A nanobody at the surface of acylphosphatase

The target was acylphosphatase, with the sequence: MAVPSVKDSMVRARIVVRGVVQGVFFRASMREEARRLGLSGWVRNLPDGESVEAVVEGEGEAVERLICWALRGPPAARVKELRVELKPYRGEFRGFEIRY

The starting nanobody, numbered sequentially and not by an antibody scheme, was: QVQLQESGGGLVQAGGSLRLSCAASERIDDSYSMGWFRQGPGKEREFAAAIGGPIVILYYADSVKGRFTISRDNDKNTVYLQMNSLKPDDTAVYYCAAGENPSLLLVAEPSGYDYWGQGTQVTVSS

Structure prediction before any mutation:
Amino acid sequence: MAVPSVKDSMVRARIVVRGVVQGVFFRASMREEARRLGLSGWVRNLPDGESVEAVVEGEGEAVERLICWALRGPPAARVKELRVELKPYRGEFRGFEIRY
Amino acid sequence: QVQLQESGGGLVQAGGSLRLSCAASERIDDSYSMGWFRQGPGKEREFAAAIGGPIVILYYADSVKGRFTISRDNDKNTVYLQMNSLKPDDTAVYYCAAGENPSLLLVAEPSGYDYWGQGTQVTVSS
Repeated sequence: MAVPSVKDSMVRARIVVRGVVQGVFFRASMREEARRLGLSGWVRNLPDGESVEAVVEGEGEAVERLICWALRGPPAARVKELRVELKPYRGEFRGFEIRY
Repeated sequence: QVQLQESGGGLVQAGGSLRLSCAASERIDDSYSMGWFRQGPGKEREFAAAIGGPIVILYYADSVKGRFTISRDNDKNTVYLQMNSLKPDDTAVYYCAAGENPSLLLVAEPSGYDYWGQGTQVTVSS
């Protein structure tokens, strides 16, 4: 069974954004954007001081839009690298929340 | 017209490491996504990793997370796949691919790529 297209099905992705992304409202902005897109999951700061990690689930097209948003982030963010790990959908989450 | 040539495959024991290289015949720049796909015995070709965009975007299949690292050297027109902690299930022909991919969702799909290498065999023994 081939991995389904992100456009055509429910997908799960782990996203790590590195750069000037902590202390710039990145998590709050991502929560707002994810909720607008109908996505579920969570977002948190990583202990390295320079990364934000999210796990997101939903329609493939909506996940793509969140990733496109995350490449720029909120106005004060300076994204240097974005890593995406594609995972099978699990239906694990009911909303989108900030984790600590 | 871009021609791609993989190298660096071979036989390695489980737990070992290999680095694959993919040299492009033309300048590859930020407008290209470069990917690695693999096809194991009796299996369909599957996505492993990709790199794209002017901001470095790294994509990995779940099966290789934490073990494989994709990178790009634009001055050498070369993309690399560093493979660590290799397992017998990683045995496959590894294909390099390139495309001017307009959709982030297509980066993990073979249909998102216009140019393909011939493949290099990686064999991981127990």

All structures and binding effects described here were inferred by computation, and none was observed in an experiment.

The first variant had glycine in place of Ser103, a CDR3 residue that only grazed the target's helical Glu64. What this replacement did, in essence, was raise predicted binding greatly, and the variant became the current lead. Glycine made equally little contact, but the binder's Asp62 now reached the target's Pro88, and its Leu105 reached Glu61. Shedding the side chain may have let the loop settle more comfortably against the helix.

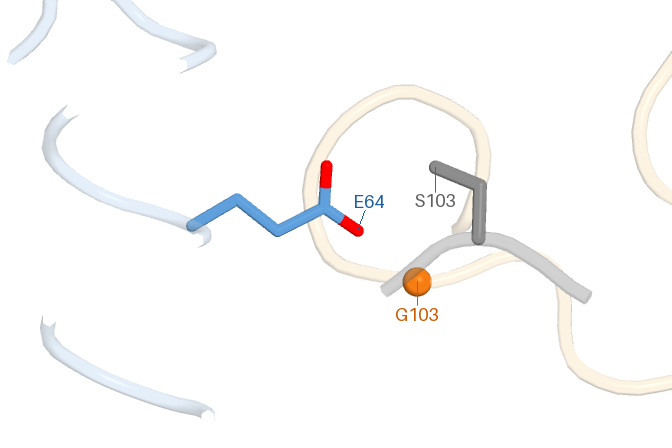
Glycine in place of Ser103 near the target's Glu64, with the old side chain in gray, the new residue in orange and target residues in blue. Only one of the repeated predictions is pictured each time, with dashes for its possible hydrogen bonds; some don't hold up in repeat predictions, and the text doesn't count them.

The next variant had glycine in place of Leu58 and phenylalanine in place of Gly103. Leu58, in CDR2, lay against the target's Glu81 and Arg83 and formed backbone hydrogen bonds with Leu82 and Val84 of the same strand; Gly103 skimmed the target's Glu64. The prediction for the pair was that binding fell steeply, and the lead stood. No reliable bound arrangement emerged. Glycine could have loosened the strand pairing, or the ring could have crowded the helix, but the effects could not be separated.

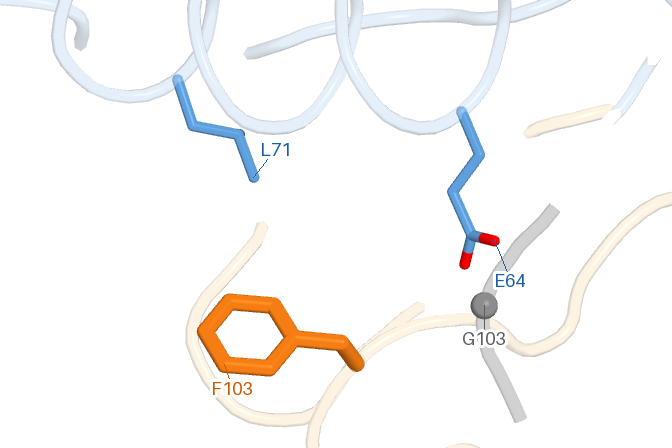
Phenylalanine in place of Gly103, laid onto the earlier design's pose, with the target's Glu64 and Leu71.

Valine was then put in place of both Leu58, which lay along the target's strand from Glu81 to Val84, and Tyr59, which rested on the target's Val84. This variant was predicted to bind far less tightly than the current lead and was set aside. Val58 kept the backbone bonds and the Arg83 contact but lost Glu81, while Val59 touched Val84 and Leu86. The binder's Phe47, Ile57 and Asp62 also lost packing against the target's Leu86, Leu82 and Lys87, respectively. The smaller pair seemed to support the surrounding interface less well.

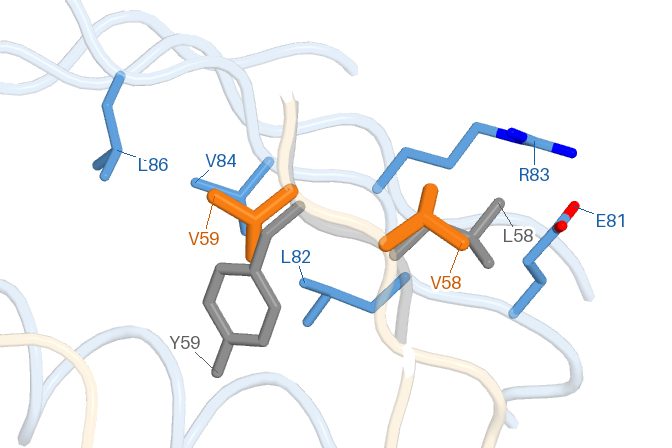
Valine in place of Leu58 and Tyr59, beside the target's Glu81, Leu82, Arg83, Val84 and Leu86.

Another variant had only isoleucine in place of Leu58, the neighbor of the target's Glu81 and Arg83. The effect was to reduce computed binding, so leucine stayed. Isoleucine preserved those contacts and the backbone bonds, although the binder's Ile55 came away from the target's Leu71. A small shift of CDR2 may have been responsible; the contacts at position 58 itself offered no explanation.

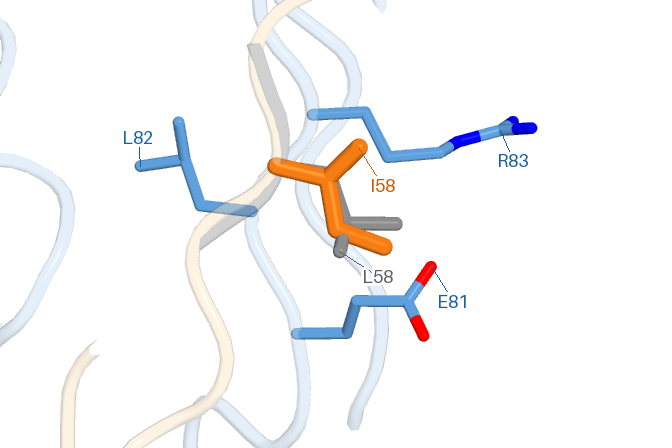
Isoleucine in place of Leu58, with the target's Glu81, Leu82 and Arg83.

Glycine in place of the strand-pairing Leu58 was next combined with phenylalanine in place of Leu104. That CDR3 leucine sat against the target's Val6, Val63, Glu64 and Ile67, and its backbone hydrogen-bonded to Glu64. Here the call was that predicted binding was sharply down, and neither replacement was kept. The complex could not be modelled with confidence. Glycine generally favors strands poorly, which may have mattered, but the result said little about phenylalanine alone.

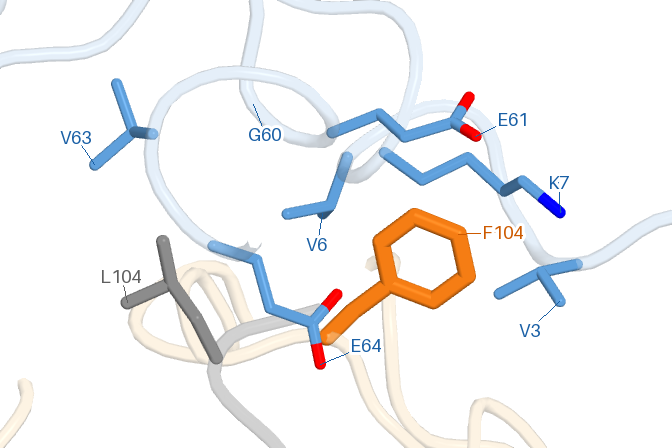
Phenylalanine in place of Leu104, with target residues including Val6, Gly60, Val63 and Glu64.

Valine in place of Leu104 was paired with histidine in place of Leu105. Leu104 touched the target's Val6, Val63, Glu64 and Ile67, while Leu105 spanned its Val6, Lys7, Gly60, Glu61 and Glu64. This variant was expected to bind much more weakly than the current lead, which remained. Val104 kept the hydrogen bond but lay against only Gly60 and Glu64, and His105 just brushed Val6. Farther off, the binder's Asp62 lost its backbone bond to the target's Leu86. Reduced nonpolar coverage by CDR3 was a plausible cause.

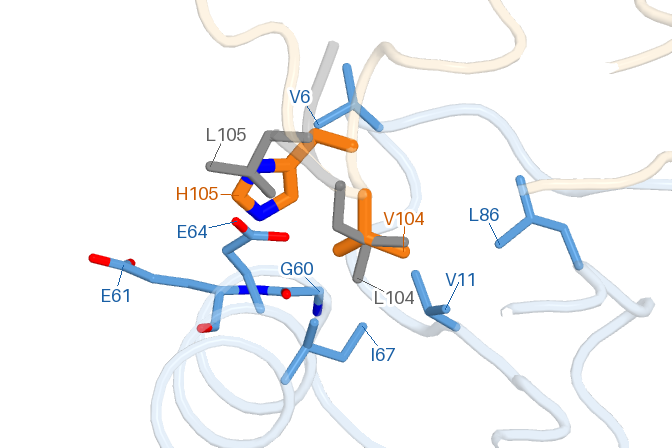
Valine in place of Leu104 and histidine in place of Leu105, with target residues including Val6, Gly60, Glu64 and Ile67.

Histidine in place of Leu105 was also tried alone, at the spot where leucine bridged the target's Val6 and Lys7 and the helix beginning at Gly60. What it did was cut predicted binding heavily, and it was discarded. Histidine retained only the Val6 contact, and the binder's Asp62 parted from the target's Pro88. A flat, polar ring apparently could not fill this site as leucine did, and it sufficed for a large predicted loss without any change at position 104.

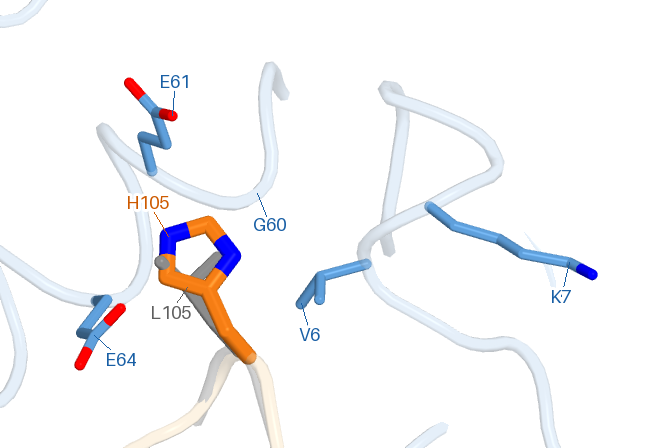
Histidine in place of Leu105, with the target's Val6, Lys7, Gly60, Glu61 and Glu64.

The following variant had threonine in place of Ile57, a CDR2 residue leaning on the target's Leu71 and Leu82. The computed verdict was that binding was up, and this variant, still carrying Gly103, became the current lead. Threonine made only glancing contact with the two leucines, so the contacts did not explain the gain. It might have eased crowding while retaining the branched shape that suits a strand.

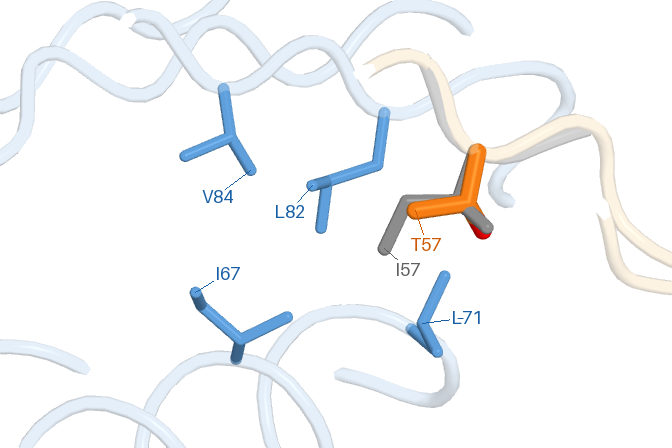
Threonine in place of Ile57, with the target's Ile67, Leu71, Leu82 and Val84.

Phenylalanine was then put in place of Ile55, which nestled in CDR2 against the target's Leu71 and Val79. The variant was predicted to bind far less tightly than the current lead and was not retained. It yielded no dependable docking position. Although both residues are nonpolar, the rigid ring was probably a poor match for a site that accommodated isoleucine's compact shape.

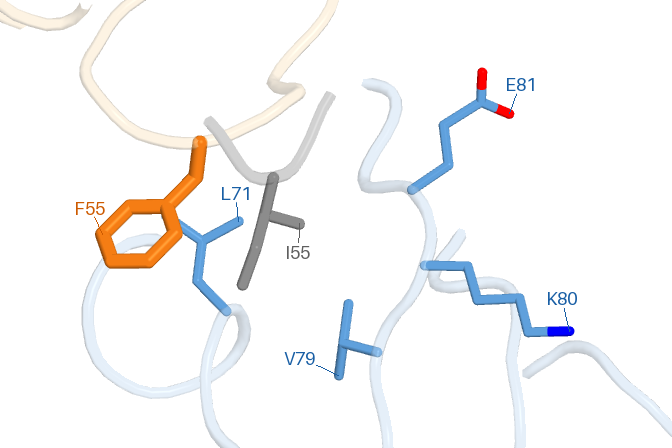
Phenylalanine in place of Ile55, with the target's Leu71, Val79, Lys80 and Glu81.

Next came aspartate in place of Gly103, which lay just within reach of the target's Glu64. Its effect was a large drop in modelled binding, so glycine stayed. Aspartate formed a salt bridge with the target's Lys7 but also pressed against the like-charged Glu64. Contacts shifted around it: the binder's Leu104 lost the target's Val63, while Leu105 gained Val63 and lost Val6 and Lys7. Repulsion and disturbed loop packing seemed to outweigh the new salt bridge.

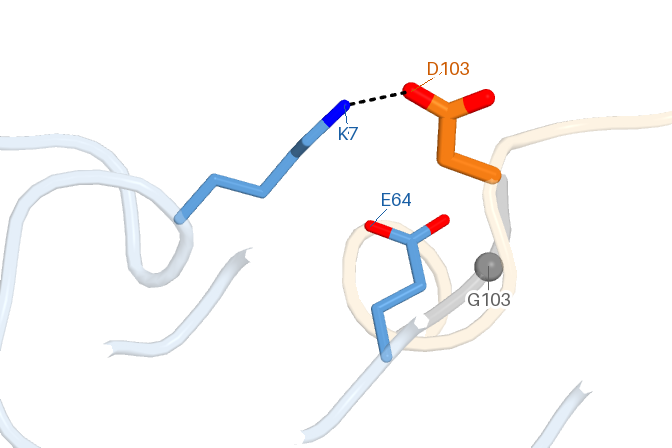
Aspartate in place of Gly103, with the target's Lys7 and Glu64.

Phenylalanine in place of Tyr59 removed the hydroxyl from the CDR2 ring resting on the target's Val84. The prediction was that binding went down, and the lead was unchanged. The ring still met Val84, though the binder's Leu105 lost the target's Glu61. The hydroxyl may have helped organize the binder's own loops, but the target contacts left its role unclear.

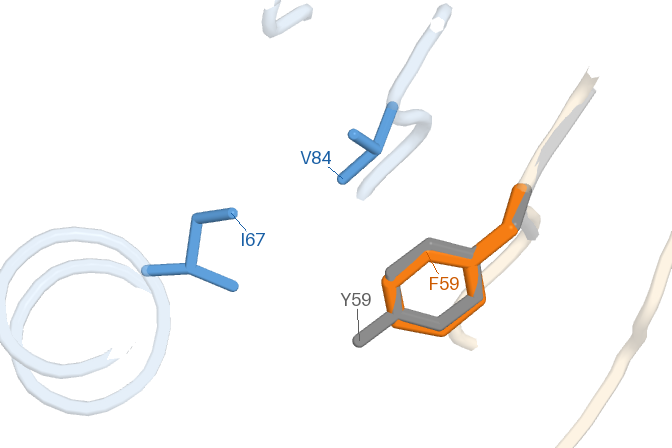
Phenylalanine in place of Tyr59, with the target's Ile67 and Val84.

A further variant had tryptophan in place of Ile55 and valine in place of Tyr59, altering the residues that met the target's Leu71 and Val79, and its Val84, respectively. It was expected to bind much less tightly than the current lead and was dropped. No trustworthy complex was obtained. A poor fit for tryptophan would agree with the phenylalanine result at position 55, although valine could also have contributed.

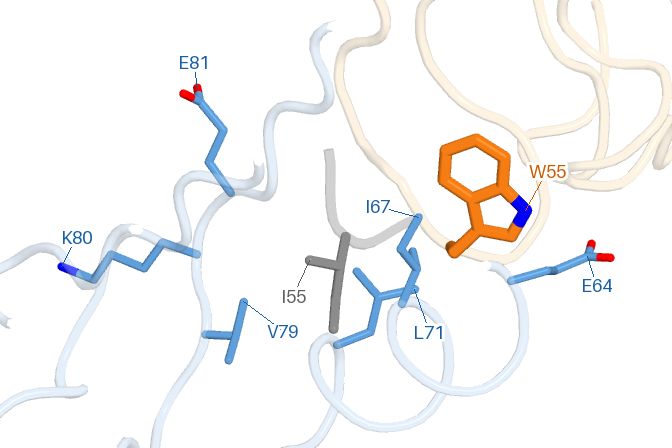
Tryptophan in place of Ile55, laid onto the earlier design's pose, with target residues including Leu71, Val79, Lys80 and Glu81.

Leucine was put in place of Glu109, a CDR3 residue in faint contact with the target's Val6. What this did was lower predicted binding, and glutamate was kept. Leucine found no lasting partner on the target. It probably left a nonpolar group exposed at the rim, where a charged side chain was better suited to water.

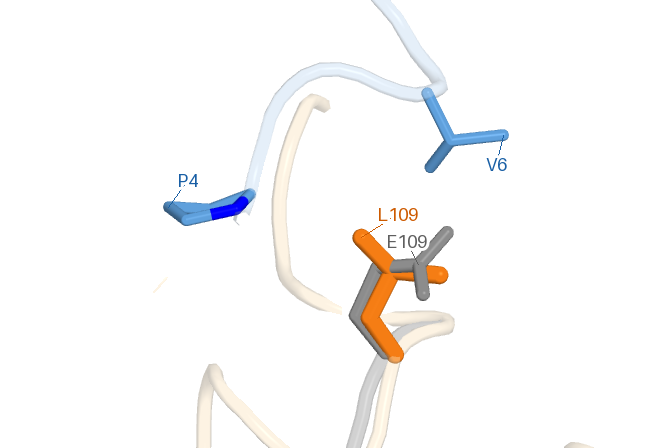
Leucine in place of Glu109, with the target's Pro4 and Val6.

Proline was tried in place of Leu58, whose backbone bonded to the target's Leu82 and Val84. The computed call was that binding was far down, and the lead stood. The variant could not be placed on the target with any assurance. Proline has no amide hydrogen to donate and restricts the backbone, so it most likely broke the strand pairing.

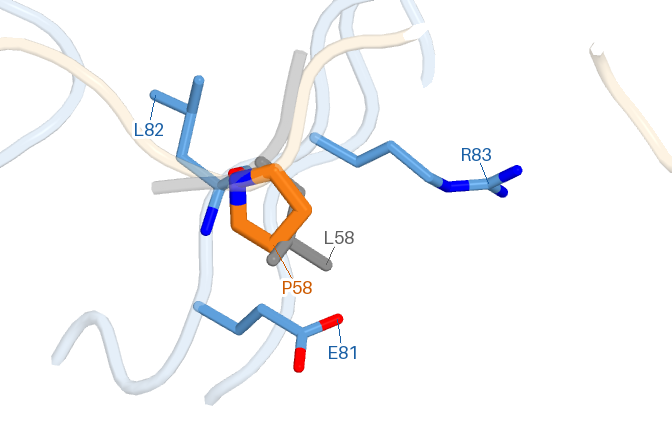
Proline in place of Leu58, laid onto the earlier design's pose, with the target's Glu81, Leu82 and Arg83.

Isoleucine was substituted in place of Leu105, which covered the target's Val6, Lys7, Gly60, Glu61 and Glu64. This variant was predicted to bind less tightly than the current lead, so leucine remained. Isoleucine kept most of the contacts and added a backbone hydrogen bond to Glu64, but lost Gly60. Its loss was milder than histidine's, suggesting that nonpolar character helped and that leucine's shape fitted better still.

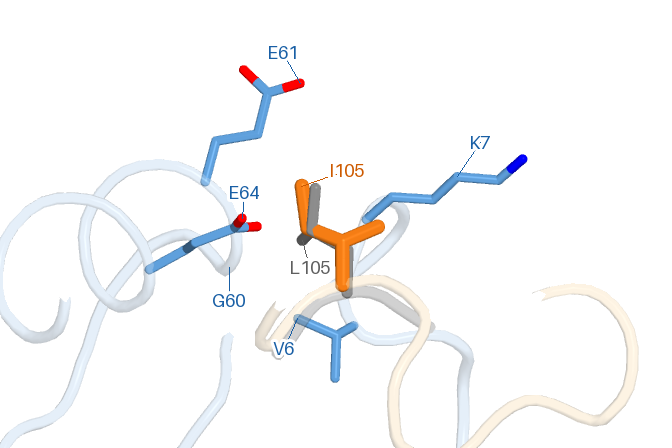
Isoleucine in place of Leu105, with the target's Val6, Lys7, Gly60, Glu61 and Glu64.

Threonine in place of Leu58 was combined with phenylalanine in place of Leu104. Leu58 lay over the target's Glu81 and Arg83, and Leu104 against its Val6, Val63, Glu64 and Ile67. Together the replacements boosted predicted binding, and the variant became the current lead. Thr58 gave up the side-chain contacts but held the backbone bonds. Phe104 left Val6, kept the helix contacts, added the target's Val11, Gly60, Val84 and Leu86, and made a backbone hydrogen bond to Glu64. The ring appeared to fill a nonpolar hollow between helix and strands, though neither replacement was tested alone. Its earlier showing alongside Gly58 could therefore have reflected the glycine.

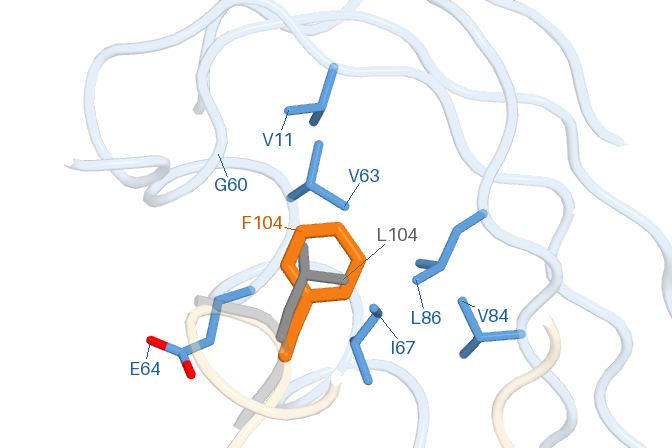
Phenylalanine in place of Leu104, with the target's Val11, Gly60, Val63, Glu64, Ile67, Val84 and Leu86.

Aspartate in place of Thr57 was paired with proline in place of Thr58. Thr57 now rested on the target's Leu82, and Thr58 was backbone-bonded to its Leu82 and Val84. Binding was predicted to fall greatly, and both threonines stayed. No credible binding mode was found. Proline alone had already had that effect, so the cost of a charge beside Leu82 remained unknown.

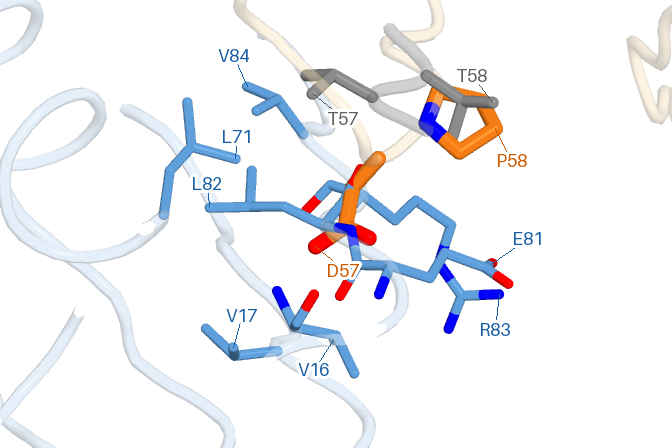
Aspartate in place of Thr57 and proline in place of Thr58, laid onto the earlier design's pose, with target residues including Leu71, Leu82 and Val84.

Leucine was then put in place of Ile55, the partner of the target's Leu71 and Val79. The variant was computed to bind far more weakly than the current lead and was rejected. Leucine kept Leu71 but lost Val79. Since the two side chains are isomers, the site appeared to select for shape as well as size.

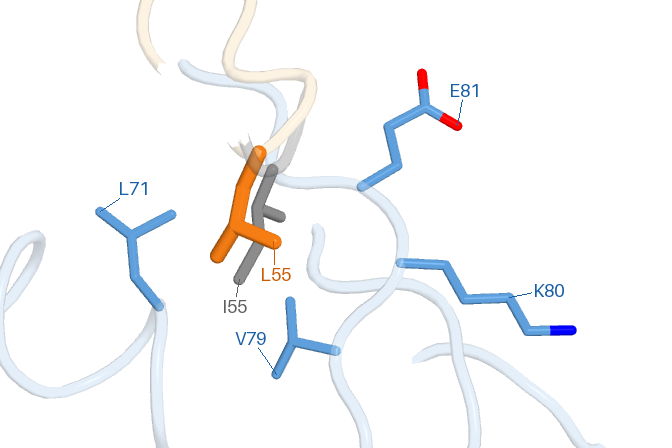
Leucine in place of Ile55, with the target's Leu71, Val79, Lys80 and Glu81.

Another variant had isoleucine in place of Ala108, a CDR3 residue that lightly touched the target's Leu86. What it did was reduce predicted binding substantially, leaving the lead as it was. The nanobody adopted a different pose, in which Ile108 skirted the target's Leu71, Val79 and Lys80. The original arrangement may have had no room for the larger side chain.

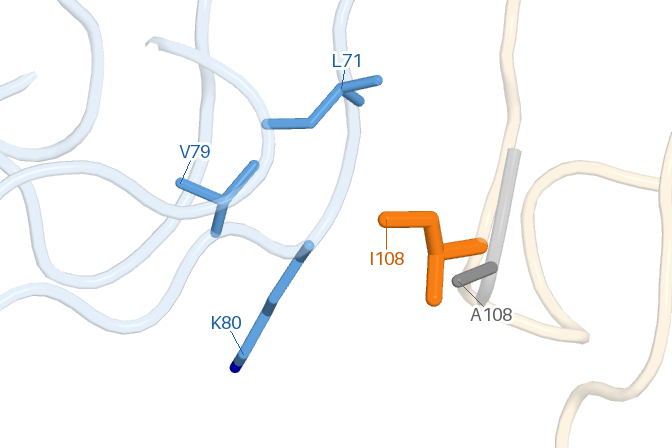
Isoleucine in place of Ala108, with the old binder laid onto the new pose, near the target's Leu71, Val79 and Lys80.

The best design overall carried Thr57, Thr58, Gly103 and Phe104. It had a confidently modelled interface and was predicted to bind far better than the starting nanobody.

Its sequence was: QVQLQESGGGLVQAGGSLRLSCAASERIDDSYSMGWFRQGPGKEREFAAAIGGPIVTTYYADSVKGRFTISRDNDKNTVYLQMNSLKPDDTAVYYCAAGENPGFLLVAEPSGYDYWGQGTQVTVSS

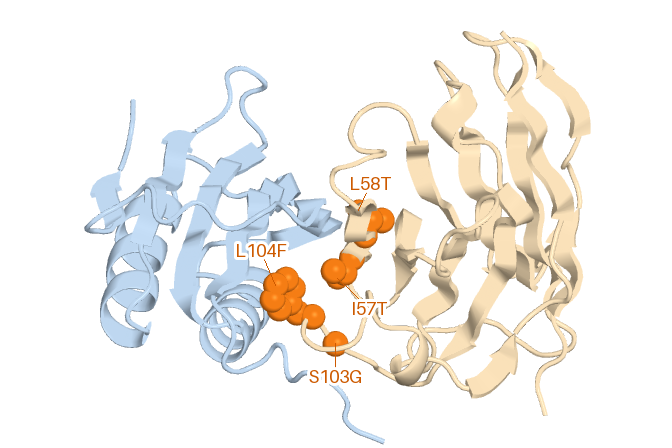
The whole final complex, with the target in pale blue, the binder in pale orange and the side chains that differ from the start as orange spheres.

The predictions favored a binder that paired with the target's strand, through backbone bonds from Val56, Thr58, Tyr60 and Asp62 to the target's Leu82, Val84 and Leu86. Along the binder's side, they preferred isoleucine at 55 against the target's Leu71 and Val79, threonine at 57 against Leu82, and tyrosine at 59 against Val84. Position 58 seemed chiefly to need a backbone able to pair. The framework's Phe47 met the target's Leu86 and its Asp62 formed a salt bridge with Lys87, though neither was varied.

In CDR3, the predictions favored glycine at 103, phenylalanine at 104 between the target's helix and strands (in company with Thr58), and leucine at 105 across the target's Val6, Lys7, Gly60 and Glu64, with alanine at 108 and glutamate at 109. They argued against proline, and probably glycine, at 58, rings or leucine at 55, histidine at 105, added bulk at 108, and a negative charge at 103 beside the target's Glu64.